# Designing an antibody against a phosphopantetheine-binding protein: a step-by-step review

The target is a phosphopantetheine-binding protein from the Rhizobium/Agrobacterium group, and the binder is an antibody Fv, with one heavy-chain and one light-chain variable domain. Proteins of this family carry a phosphopantetheine arm on a conserved serine.

Target sequence: GYVAPEGAVEETLAAIWADLLRVERVGRHDNFFELGGHSLLAVRAVNRLASVFTIDVTLRSLFERPIMTDQAAYIEARLAISVAPSQGHREIEI

Starting binder: VH: QVQLVQSGAEVKKPGSSVKVSCKASGGFARYVIISWVRQAPGQGLEWMGGIVPLYGRTNYAQKFQGRVTITADESTSTAYMELSSLRSEDTAVYYCARQDYGYSLNPFDYWGRGTLVTVSS VL: DIQMTQSPSTLSASVGDRVTITCRASEGGSDLVAWYQQKPGKAPKLLIYKASTLQSGVPSRFSGSRSGTEFTLTISSLQPDDFATYYCQQYYFNLSTFGGGTKVEIK

The predicted pose of the binder on its target:
């Protein structure tokens, strides 16, 4: 049955999927492709998620993690990665 | 209780830059986003962008992309917004606001008092 | 990006009136909409979040609702303190959009 999104990443992800899939709501255990997703919508979804969260989101990630909570966990992991690739000298420990 | 304390009013010339600060007096909570919202005289609210201090990630509204830079200093619990290439249309009150996302995504529950930036020759 | 079209831009009303302000989101699928009240010279004050949840300390005459992409703020019986400007907001994780505002003026 429906289990509501938990936390900000899931809530935002669920809203984006619901808009693209044209469904009333997306729950934690919903599958993007079982809700009517297909390859074109998957491309739109990853592009939208990359833009909203300011991260790289691969199309492969959505095919491998089509369950909402699993895709949210992927997004959370990507958020934790530094946006400054040459971070070593600026993040030097004392 | 969270208070967001902003730097004082500024008068700037066209073409220059302004940097407004916003200090969270009780410190940054772990799961917060600090956003910047401006309001020109007699006009509505415009979201400019925000920063997630935990991750160091920023996002900017399309209108301000390329002119705004938002940063945070976790050691002082202070966020900054810098707007470059100022024009008279940038005259506005600039607010910082907090968005808590620890248990659920919240809207902006705490606001600074605003910083008036006047751009004139 | 979501666009929030707020209407009306100005509304004249008397104390005791039922006031309705509407925002239409350009995208569906989300209850992540808030309403704010702002008085001259002050920062906005949160009234409603997640479309219909009343913020602590806000009078019960304020309510919010959603139908599809349309969001409504209702003041059931306008009080003198309610003459102000109201804004809707869509809010995602580190991405937000405000409506254009509705100034509620004394008739």
């Amino acid at each position: 049955g429906y289990v509501a999104p938990e936390g900000a990443v899931e809530e935002t992800l669920a809203a984006i999927w619901a808009d693209l899939l044209r469904v009333e709501r997306v729950g934690r255990h919903d599958n993007f492709f079982e809700l009517g997703g297909h390859s074109l919508l998957a491309v739109r979804a990853v592009n939208r998620l990359a833009s909203v969260f300011t991260i790289d989101v691969t199309l492969r990630s959505l095919f491998e993690r089509p369950i909402m909570t699993d895709q949210a966990a992927y997004i959370e992991a990507r958020l934790a990665i530094s946006v400054a690739p040459s971070q070593g000298h600026r993040e030097i420990e004392i | 209780q969270v208070q967001l304390v902003q730097s004082g009013a500024e008068v700037k010339k066209p073409g220059s830059s302004v940097k407004v600060s916003c200090k969270a007096s009780g410190g940054f909570a772990r799961y917060v986003i600090i956003s910047w919202v401006r309001q020109a005289p007699g006009q509505g609210l415009e979201w400019m962008g925000g920063i997630v201090p935990l991750y160091g990630r920023t996002n900017y509204a399309q209108k301000f992309q390329g002119r705004v830079t938002i940063t945070a200093d976790e050691s002082t619990s202070t966020a900054y917004m810098e707007l470059s290439s100022l024009r008279s249309e940038d005259t506005a009150v600039y607010y910082c606001a907090r968005q808590d996302y620890g248990y659920s995504l919240n809207p902006f529950d705490y606001w600074g008092r605003g910083t008036l930036v006047t751009v004139s020759s | 990006d979501i666009q929030m079209t707020q209407s009306p831009s100005t509304l004249s009303a008397s104390v005791g009136d039922r006031v309705t302000i509407t925002c239409r989101a350009s995208e569906g699928g989300s209850d992540l909409v808030a309403w704010y009240q702002q008085k001259p010279g002050k920062a906005p004050k949160l009234l409603i979040y997640k479309a219909s949840t009343l913020q602590s300390g806000v009078p019960s005459r304020f309510s919010g609702s959603r139908s599809g992409t349309e969001f409504t703020l209702t003041i059931s019986s306008l009080q003198p303190d309610d003459f102000a400007t109201y804004y809707c907001q869509q809010y995602y994780f580190n991405l937000s959009t405000f409506g254009g505002g509705t100034k509620v003026e004394i008739k």

Residues are numbered sequentially along each chain as shown. Both the structures and the binding outcomes below were computed; nothing has been measured in the laboratory.

The site on the target has three parts. The first is a helix face with A8, E11, T12, A15, I16 and D19, which mixes small or greasy residues with two acids. The second runs through R48, V52, F53, T54 and I55. The third is the stretch R78, L79, A80, I81 and V83, where backbone groups are open to hydrogen bonding.

In the starting model, heavy-chain R57 (CDR-H2) reached into the third part, its side chain hydrogen bonding to the backbone of T54, R78, L79 and I81. Heavy-chain Y55 lay against L79 and A80. In CDR-H3, Y101 and L105 sat on A8, and S104 hydrogen bonded to E11. On the light chain, K50 formed a salt bridge with E11, E27 paired with R48 despite the nearby acid D19, and Y92 and F93 covered the greasy part of the helix.

Each step below was a set of changes made to the incumbent, the best design so far.

## 1. Heavy-chain R57N with light-chain K50E

Were the binder to take on heavy-chain R57N and light-chain K50E, the predicted result would be a large loss of binding. The incumbent stayed.

R57 had made side-chain hydrogen bonds to four target backbone positions and rested against I55, L79 and V83. N57 kept a single such bond, to F53, plus contact with T54. In CDR-L2, K50 had paired with E11, whereas E50 placed a negative charge beside that same acid. The binder also shifted, and the S104 bond to E11 disappeared. Swapping attraction for repulsion at E11 probably hurt, as did the shorter side chain at 57, but the two changes were not separated.

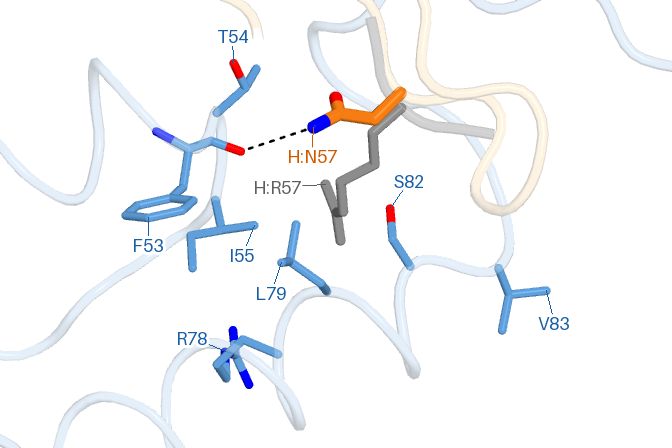
Heavy-chain R57N, old side chain gray and new one orange, with target residues F53, T54, I55, R78, L79, S82 and V83 in blue. The close-ups each come from a single predicted structure, whose polar contacts are dashed; the description keeps to bonds found in a majority of the models.

## 2. Heavy-chain Y31R and L105I with light-chain F93W

Our model estimated that heavy-chain Y31R and L105I, together with light-chain F93W, greatly diminished binding. The incumbent stayed.

Y31 (CDR-H1) had no lasting contact with the target. L105 (CDR-H3) sat on A8 and hydrogen bonded to E11 through its backbone. F93 (CDR-L3) covered A8, T12, F53 and L79, with a backbone hydrogen bond to T12. The model of the variant was too uncertain to show what replaced these contacts. Leucine to isoleucine and phenylalanine to tryptophan both keep greasy character, so the chemistry offers no simple reason for so large a drop.

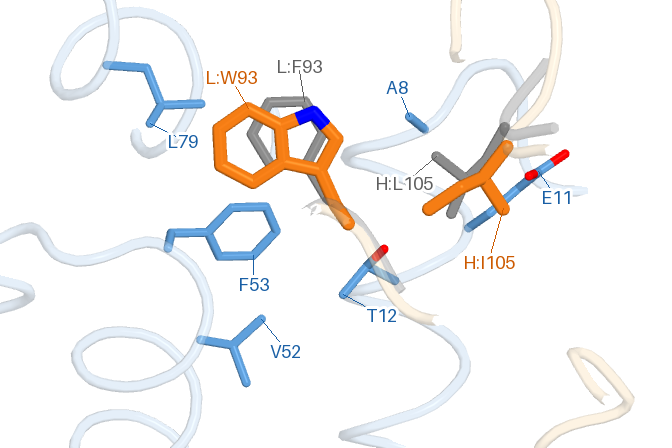
Light-chain F93W and heavy-chain L105I near target residues A8, E11, T12, V52, F53 and L79.

## 3. Heavy-chain S104V with light-chain S30G

Scored heavy-chain S104V with light-chain S30G. Verdict: a large predicted loss, and the incumbent stayed.

S104, in CDR-H3, had hydrogen bonded to E11. S30, in CDR-L1, only grazed A15. The variant gave no trustworthy arrangement at the interface, so its new contacts cannot be read. Valine has no hydroxyl and cannot replace the serine's bond to an acid, which may account for part of the loss. The share due to S30G is unknown.

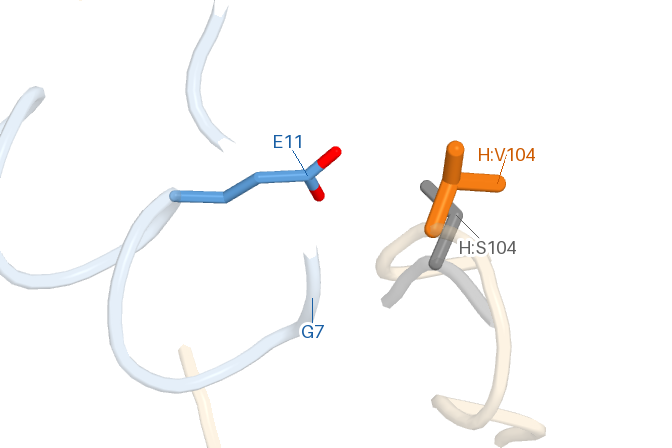
Heavy-chain S104V beside target residues G7 and E11.

## 4. Heavy-chain T58A with Y103G

The short version for heavy-chain T58A and Y103G: likely better binding. Both changes were carried forward into a new incumbent.

T58, in CDR-H2, touched T54 only lightly, and A58 did the same. Y103, in CDR-H3, had brushed G7; G103 instead formed a backbone-to-backbone hydrogen bond with A8. Nearby, the N59 side chain now bonded to the backbone of S51. Glycine's small size may have let the loop come close enough for the new bond, though the pair was only tested together.

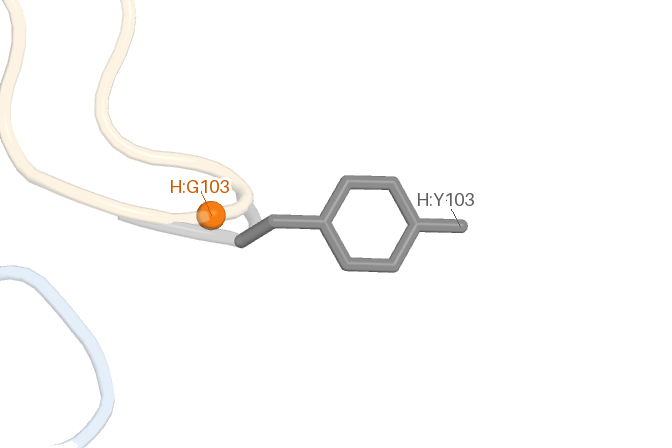
Heavy-chain Y103G, with no target residue close enough to be drawn.

## 5. Heavy-chain L105Y with light-chain K50R and F93P

With heavy-chain L105Y and light-chain K50R and F93P applied, binding to the target is presumably much reduced. The incumbent stayed.

L105 had rested on A8 while its backbone bonded to E11, K50 had paired with E11, and F93 had covered T12 and F53. No reliable interface was predicted for the variant. K50R keeps the positive charge, so lost charge cannot explain this result. Proline at 93 removes an aromatic ring from a greasy patch, a plausible contributor, but three changes at once leave the cause open.

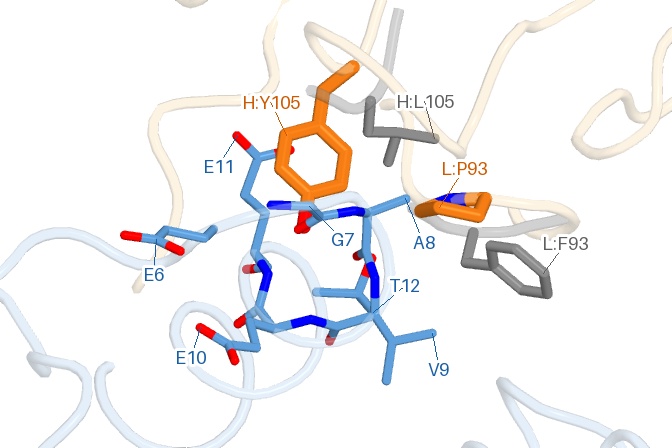
Heavy-chain L105Y and light-chain F93P, with the variant laid onto the earlier design's pose near target residues E6, G7, A8, V9, E10, E11 and T12.

## 6. Heavy-chain G56M and R57I with light-chain G28K

The binder bearing heavy-chain G56M and R57I with light-chain G28K is predicted to stick to the target far less well than the incumbent, which stayed.

G56 had only grazed R90, and M56 found no lasting partner. R57 had hydrogen bonded to the backbone of T54; I57 lay against Y74 and R78 instead. In CDR-L1, G28 had given D19 a backbone hydrogen bond, and K28 made no steady contact. The whole binder settled in a different place. Isoleucine cannot hydrogen bond through its side chain, so the loss of R57 probably helped loosen the original placement.

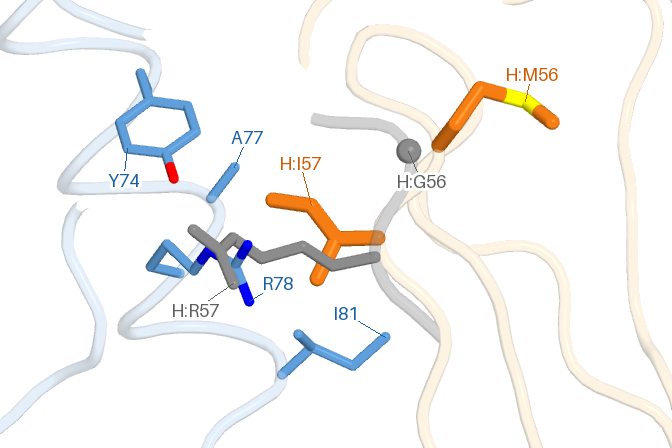
Heavy-chain R57I and G56M, with the old binder laid onto the new pose near target residues Y74, A77, R78 and I81.

## 7. Light-chain G29D, K50M and Y92F

Were the binder to take on light-chain G29D, K50M and Y92F, the predicted result would be a large loss of binding. The incumbent stayed.

G29 (CDR-L1) had lightly touched A15, A18, D19 and V23. K50 had held its salt bridge with E11, and Y92 (CDR-L3) had sat against T12, A15, I16 and V52. The replacements could not be placed with confidence. Methionine is uncharged and cannot pair with E11, and an aspartate at 29 would bring a negative charge near D19. Either could matter, while Y92F keeps the ring and is harder to blame.

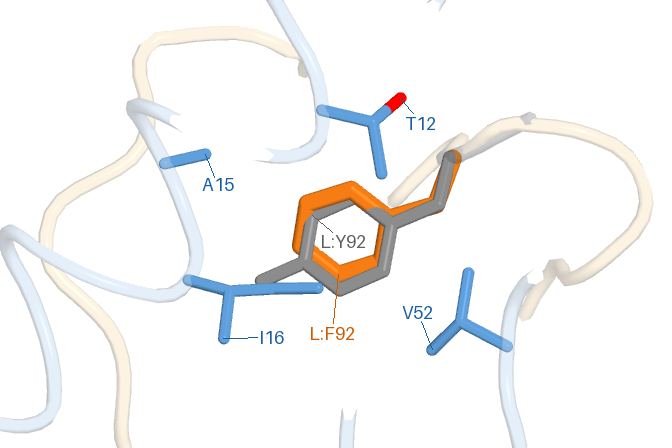
Light-chain Y92F, with the variant laid onto the earlier design's pose near target residues T12, A15, I16 and V52.

## 8. Heavy-chain N59P and Y101R with light-chain L32P

Our model estimated that heavy-chain N59P and Y101R with light-chain L32P greatly diminished binding. The incumbent stayed.

N59 had bonded through its side chain to the backbone of S51 and rested on T54. Y101 had covered A8. L32, in CDR-L1, had lightly touched E11, T12 and A15. The variant's interface was too uncertain to interpret. Proline lacks the side-chain amide that made the N59 bond, which may be one cause among three.

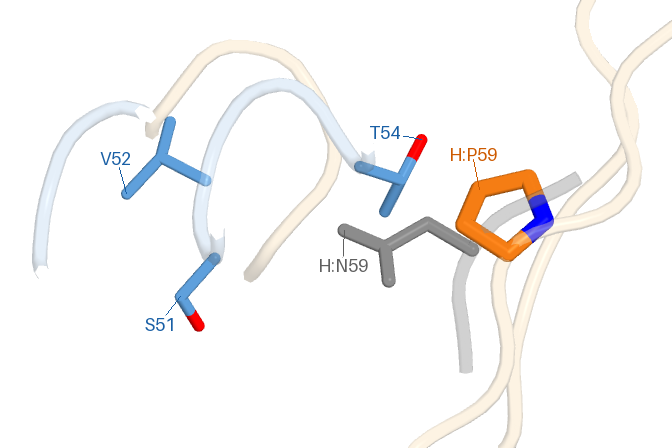
Heavy-chain N59P beside target residues S51, V52 and T54.

## 9. Heavy-chain L54F, Y55A and Y101M

Scored heavy-chain L54F, Y55A and Y101M. Verdict: a large predicted loss, and the incumbent stayed.

L54 had no steady contact, and F54 just reached I94. Y55 had lain against L79 and A80, but A55 touched nothing lasting. Y101 had covered A8, while M101 only skimmed A8 and I92. The binder shifted, costing the N59 bond to S51 and the G103 bond to A8, although light-chain L95 gained contact with V52. Removing two aromatic rings probably stripped away greasy contact at both places.

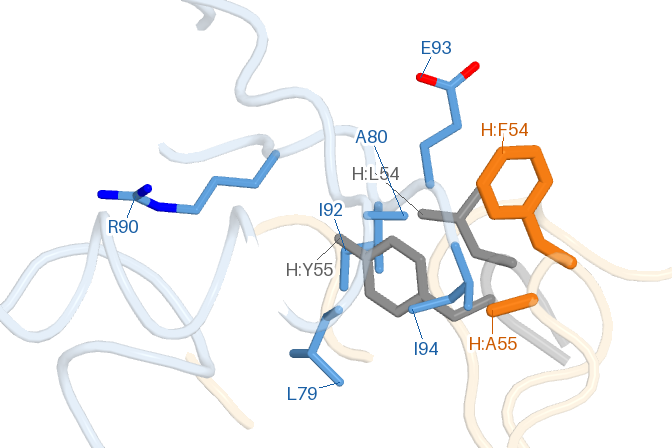
Heavy-chain Y55A and L54F near target residues L79, A80, R90, I92, E93 and I94.

## 10. Heavy-chain L105I with light-chain S52N

The short version for heavy-chain L105I and light-chain S52N: likely worse binding, by a plain rather than a large margin. The incumbent stayed.

I105 kept L105's contact with A8 and its backbone hydrogen bond to E11, and also rested against E11. S52, in CDR-L2, had no steady contact, and neither did N52. The contacts therefore do not explain the drop.

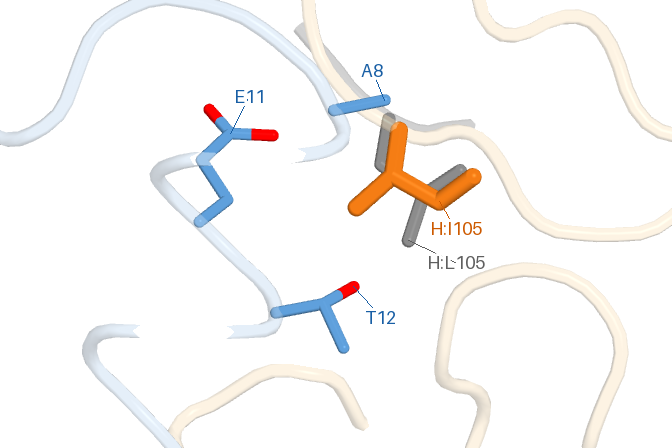
Heavy-chain L105I beside target residues A8, E11 and T12.

## 11. Light-chain G28A, G29N and L95V

With light-chain G28A, G29N and L95V applied, binding to the target is presumably much reduced. The incumbent stayed.

A28 kept the backbone hydrogen bond to D19 that G28 had made. V95, in CDR-L3, settled against V52 more firmly than L95 had. Only position 29 lost ground: G29's light touches on A15, A18, D19 and V23 were gone with N29. That seems too little to explain so large a fall. One possibility is that the added side chains in CDR-L1 fit poorly, but the contacts do not show it.

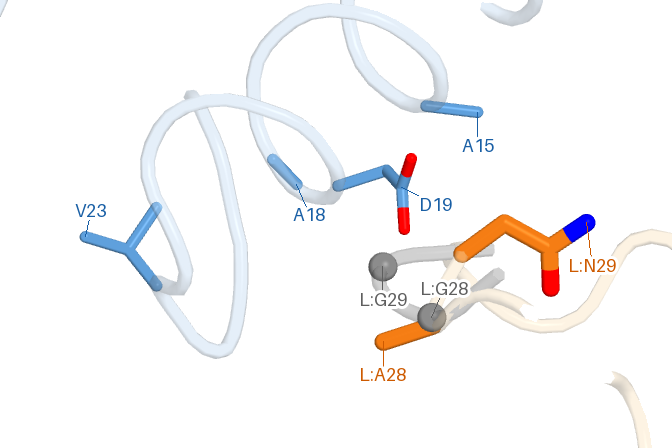
Light-chain G29N and G28A near target residues A15, A18, D19 and V23.

## 12. Heavy-chain P107G with light-chain A51G and F93W

The binder bearing heavy-chain P107G with light-chain A51G and F93W is predicted to stick to the target better than the incumbent. All three changes were carried forward.

Positions 107 (CDR-H3) and 51 (CDR-L2) had no steady contact before or after. At 93, phenylalanine had covered T12 and F53 and made a backbone hydrogen bond to T12. Tryptophan gave up that bond but spread over A8, V9, T12, V52, F53 and L79. The larger aromatic surface on a greasy patch is a likely reason for the gain. Still, F93W had also been part of the losing set in step 2, so its value may depend on its companions.

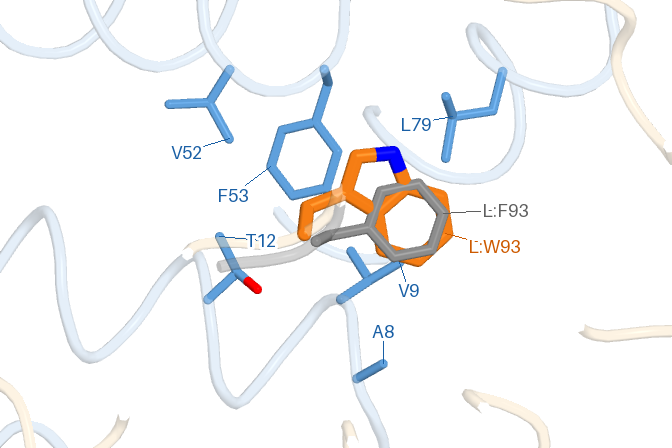
Light-chain F93W near target residues A8, V9, T12, V52, F53 and L79.

## 13. Heavy-chain R57F with light-chain L32M

Were the binder to take on heavy-chain R57F and light-chain L32M, the predicted result would be a large loss of binding. The incumbent stayed.

R57 had bonded through its side chain to the backbone of T54, R78 and L79 while resting on I55 and L79. L32 had lightly touched E11, T12 and A15. No dependable interface emerged for the variant. Phenylalanine could offer greasy contact but not arginine's hydrogen bonds, which probably matters here; L32M was not tested apart from it.

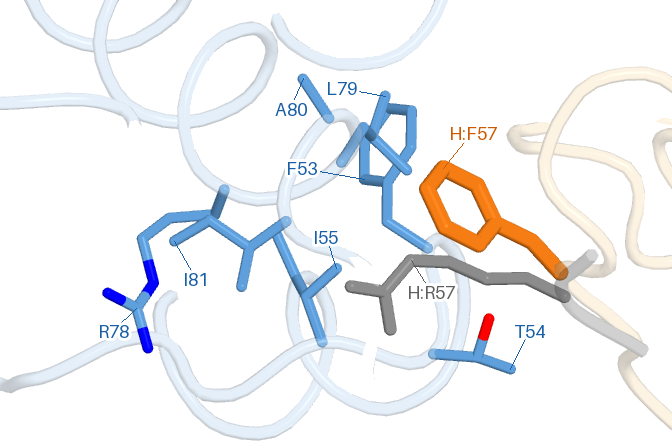
Heavy-chain R57F, with the variant laid onto the earlier design's pose near target residues F53, T54, I55, R78, L79, A80 and I81.

## 14. Light-chain G29V with W93E

Our model estimated that light-chain G29V and W93E greatly diminished binding. The incumbent stayed.

G29 had made only light contacts around A15 and D19. W93 had spread across A8, V9, T12, V52, F53 and L79. The variant's contacts could not be determined. A charged glutamate is poorly suited to a patch this greasy, a probable cause, though G29V may have added to the damage.

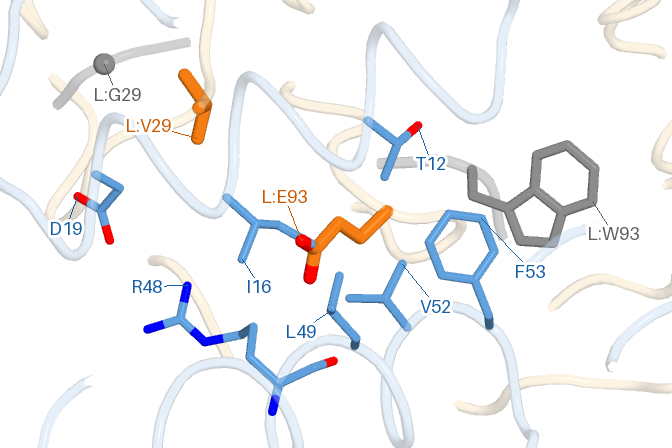
Light-chain W93E and G29V, with the variant laid onto the earlier design's pose near target residues T12, I16, D19, R48, L49, V52 and F53.

## 15. Heavy-chain Y31R, L105I and F108L

Scored heavy-chain Y31R, L105I and F108L. Verdict: a predicted gain, and all three changes were carried forward.

Positions 31 (CDR-H1) and 108 (CDR-H3) had no steady contact with either residue. I105 kept both the contact with A8 and the backbone hydrogen bond to E11. Elsewhere, light-chain E27 drew off D19 and W93 lost its contact with T12. Nothing in these contacts accounts for the improvement. L105I had been in losing sets in steps 2 and 10, so its effect appears to depend on the rest of the binder.

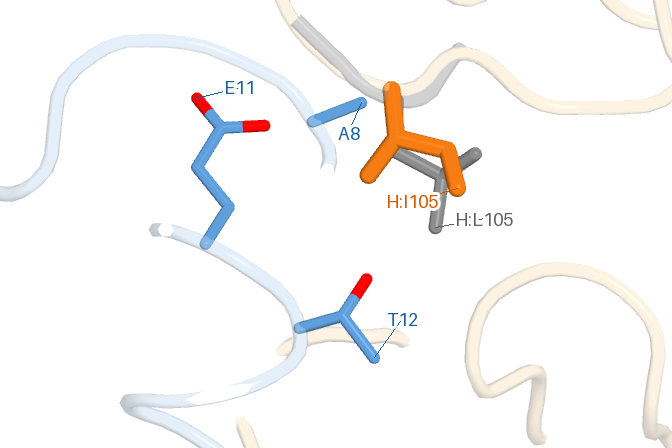
Heavy-chain L105I beside target residues A8, E11 and T12.

## 16. Heavy-chain G103A with light-chain G28N and W93N

The short version for heavy-chain G103A with light-chain G28N and W93N: likely much worse binding. The incumbent stayed.

G103 had held its backbone-to-backbone hydrogen bond with A8, and G28 its backbone hydrogen bond to D19. W93 had covered A8, V9, V52, F53 and L79. The variant's placement was not reliable enough to show what remained. Asparagine is small and polar, so it could not cover that greasy patch as tryptophan did; this is a likely contributor, but not an isolated one.

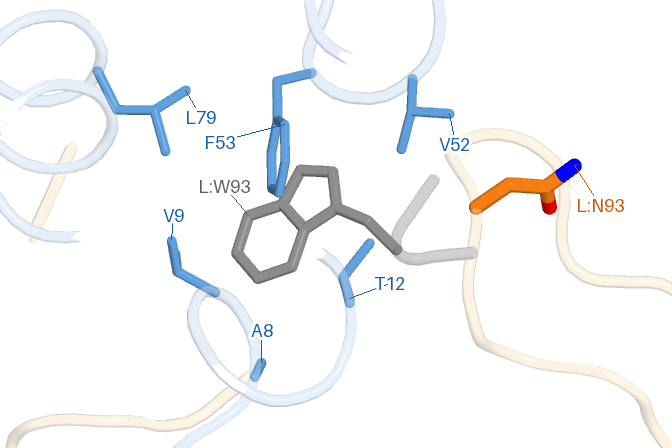
Light-chain W93N near target residues A8, V9, T12, V52, F53 and L79.

## 17. Heavy-chain N59Y and I105L with light-chain W93Q

With heavy-chain N59Y and I105L and light-chain W93Q applied, binding to the target is presumably much reduced. The incumbent stayed.

N59 had bonded to the backbone of S51 and rested on T54, I105 had sat on A8 with its backbone bonded to E11, and W93 had covered the greasy patch. No clear interface was predicted afterward. Glutamine, like asparagine, lacks an aromatic ring and is polar, which probably weakened the hold at 93. The other two changes may have contributed.

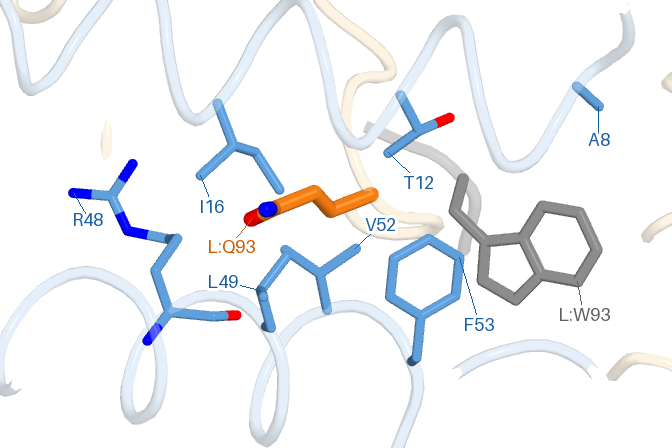
Light-chain W93Q, with the variant laid onto the earlier design's pose near target residues A8, T12, I16, R48, L49, V52 and F53.

## The design that came out best

The best design was the one reached at step 15. It carries heavy-chain Y31R, T58A, Y103G, L105I, P107G and F108L, and light-chain A51G and F93W. Its binding is predicted to be far better than that of the starting binder, with a confidently modelled interface.

Best binder: VH: QVQLVQSGAEVKKPGSSVKVSCKASGGFARRVIISWVRQAPGQGLEWMGGIVPLYGRANYAQKFQGRVTITADESTSTAYMELSSLRSEDTAVYYCARQDYGGSINGLDYWGRGTLVTVSS VL: DIQMTQSPSTLSASVGDRVTITCRASEGGSDLVAWYQQKPGKAPKLLIYKGSTLQSGVPSRFSGSRSGTEFTLTISSLQPDDFATYYCQQYYWNLSTFGGGTKVEIK

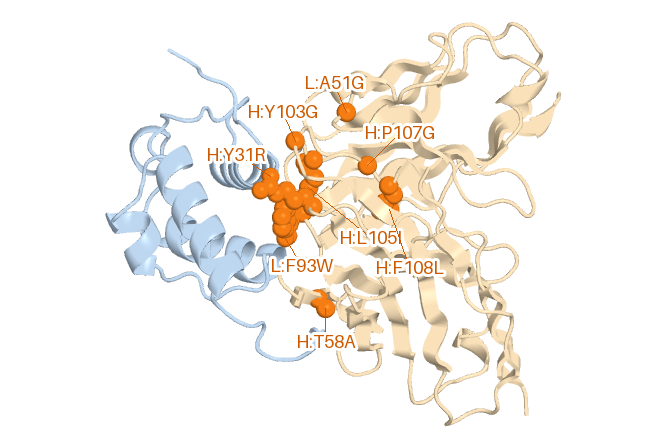
The whole final complex, with the target pale blue, the binder pale orange and the side chains that differ from the start shown as orange spheres.

## What this target wants from a binder

The predictions favor a long, positively charged side chain at heavy-chain 57, able to hydrogen bond to the backbone around T54, R78 and L79. Asparagine, isoleucine and phenylalanine there all came with large losses, always in company. Alongside it, they favor an aromatic at 55 against L79 and A80, and asparagine at 59 for the backbone of S51.

In CDR-H3, they favor tyrosine at 101 over A8, glycine at 103 so the backbone can bond to A8, and serine at 104 for E11. Isoleucine at 105 suits the best design, but it failed in other sets, so it should be retested whenever its surroundings change.

On the light chain, the clearest preference is for a large aromatic at 93 over A8, V9, V52, F53 and L79. Glutamate, asparagine and glutamine in place of tryptophan all accompanied large losses. Lysine at 50 suits E11: reversing or removing its charge went badly, and even arginine failed, though with two other changes. Glycines at 28 and 29, near D19, are best left alone, since every set that altered them lost heavily.

What to avoid, then, is negative charge facing E11 or D19, and polar or charged side chains on the greasy patch under position 93. Because nearly every change was tested in a group, single changes at 93, 105 and 50 would be the most informative next tests.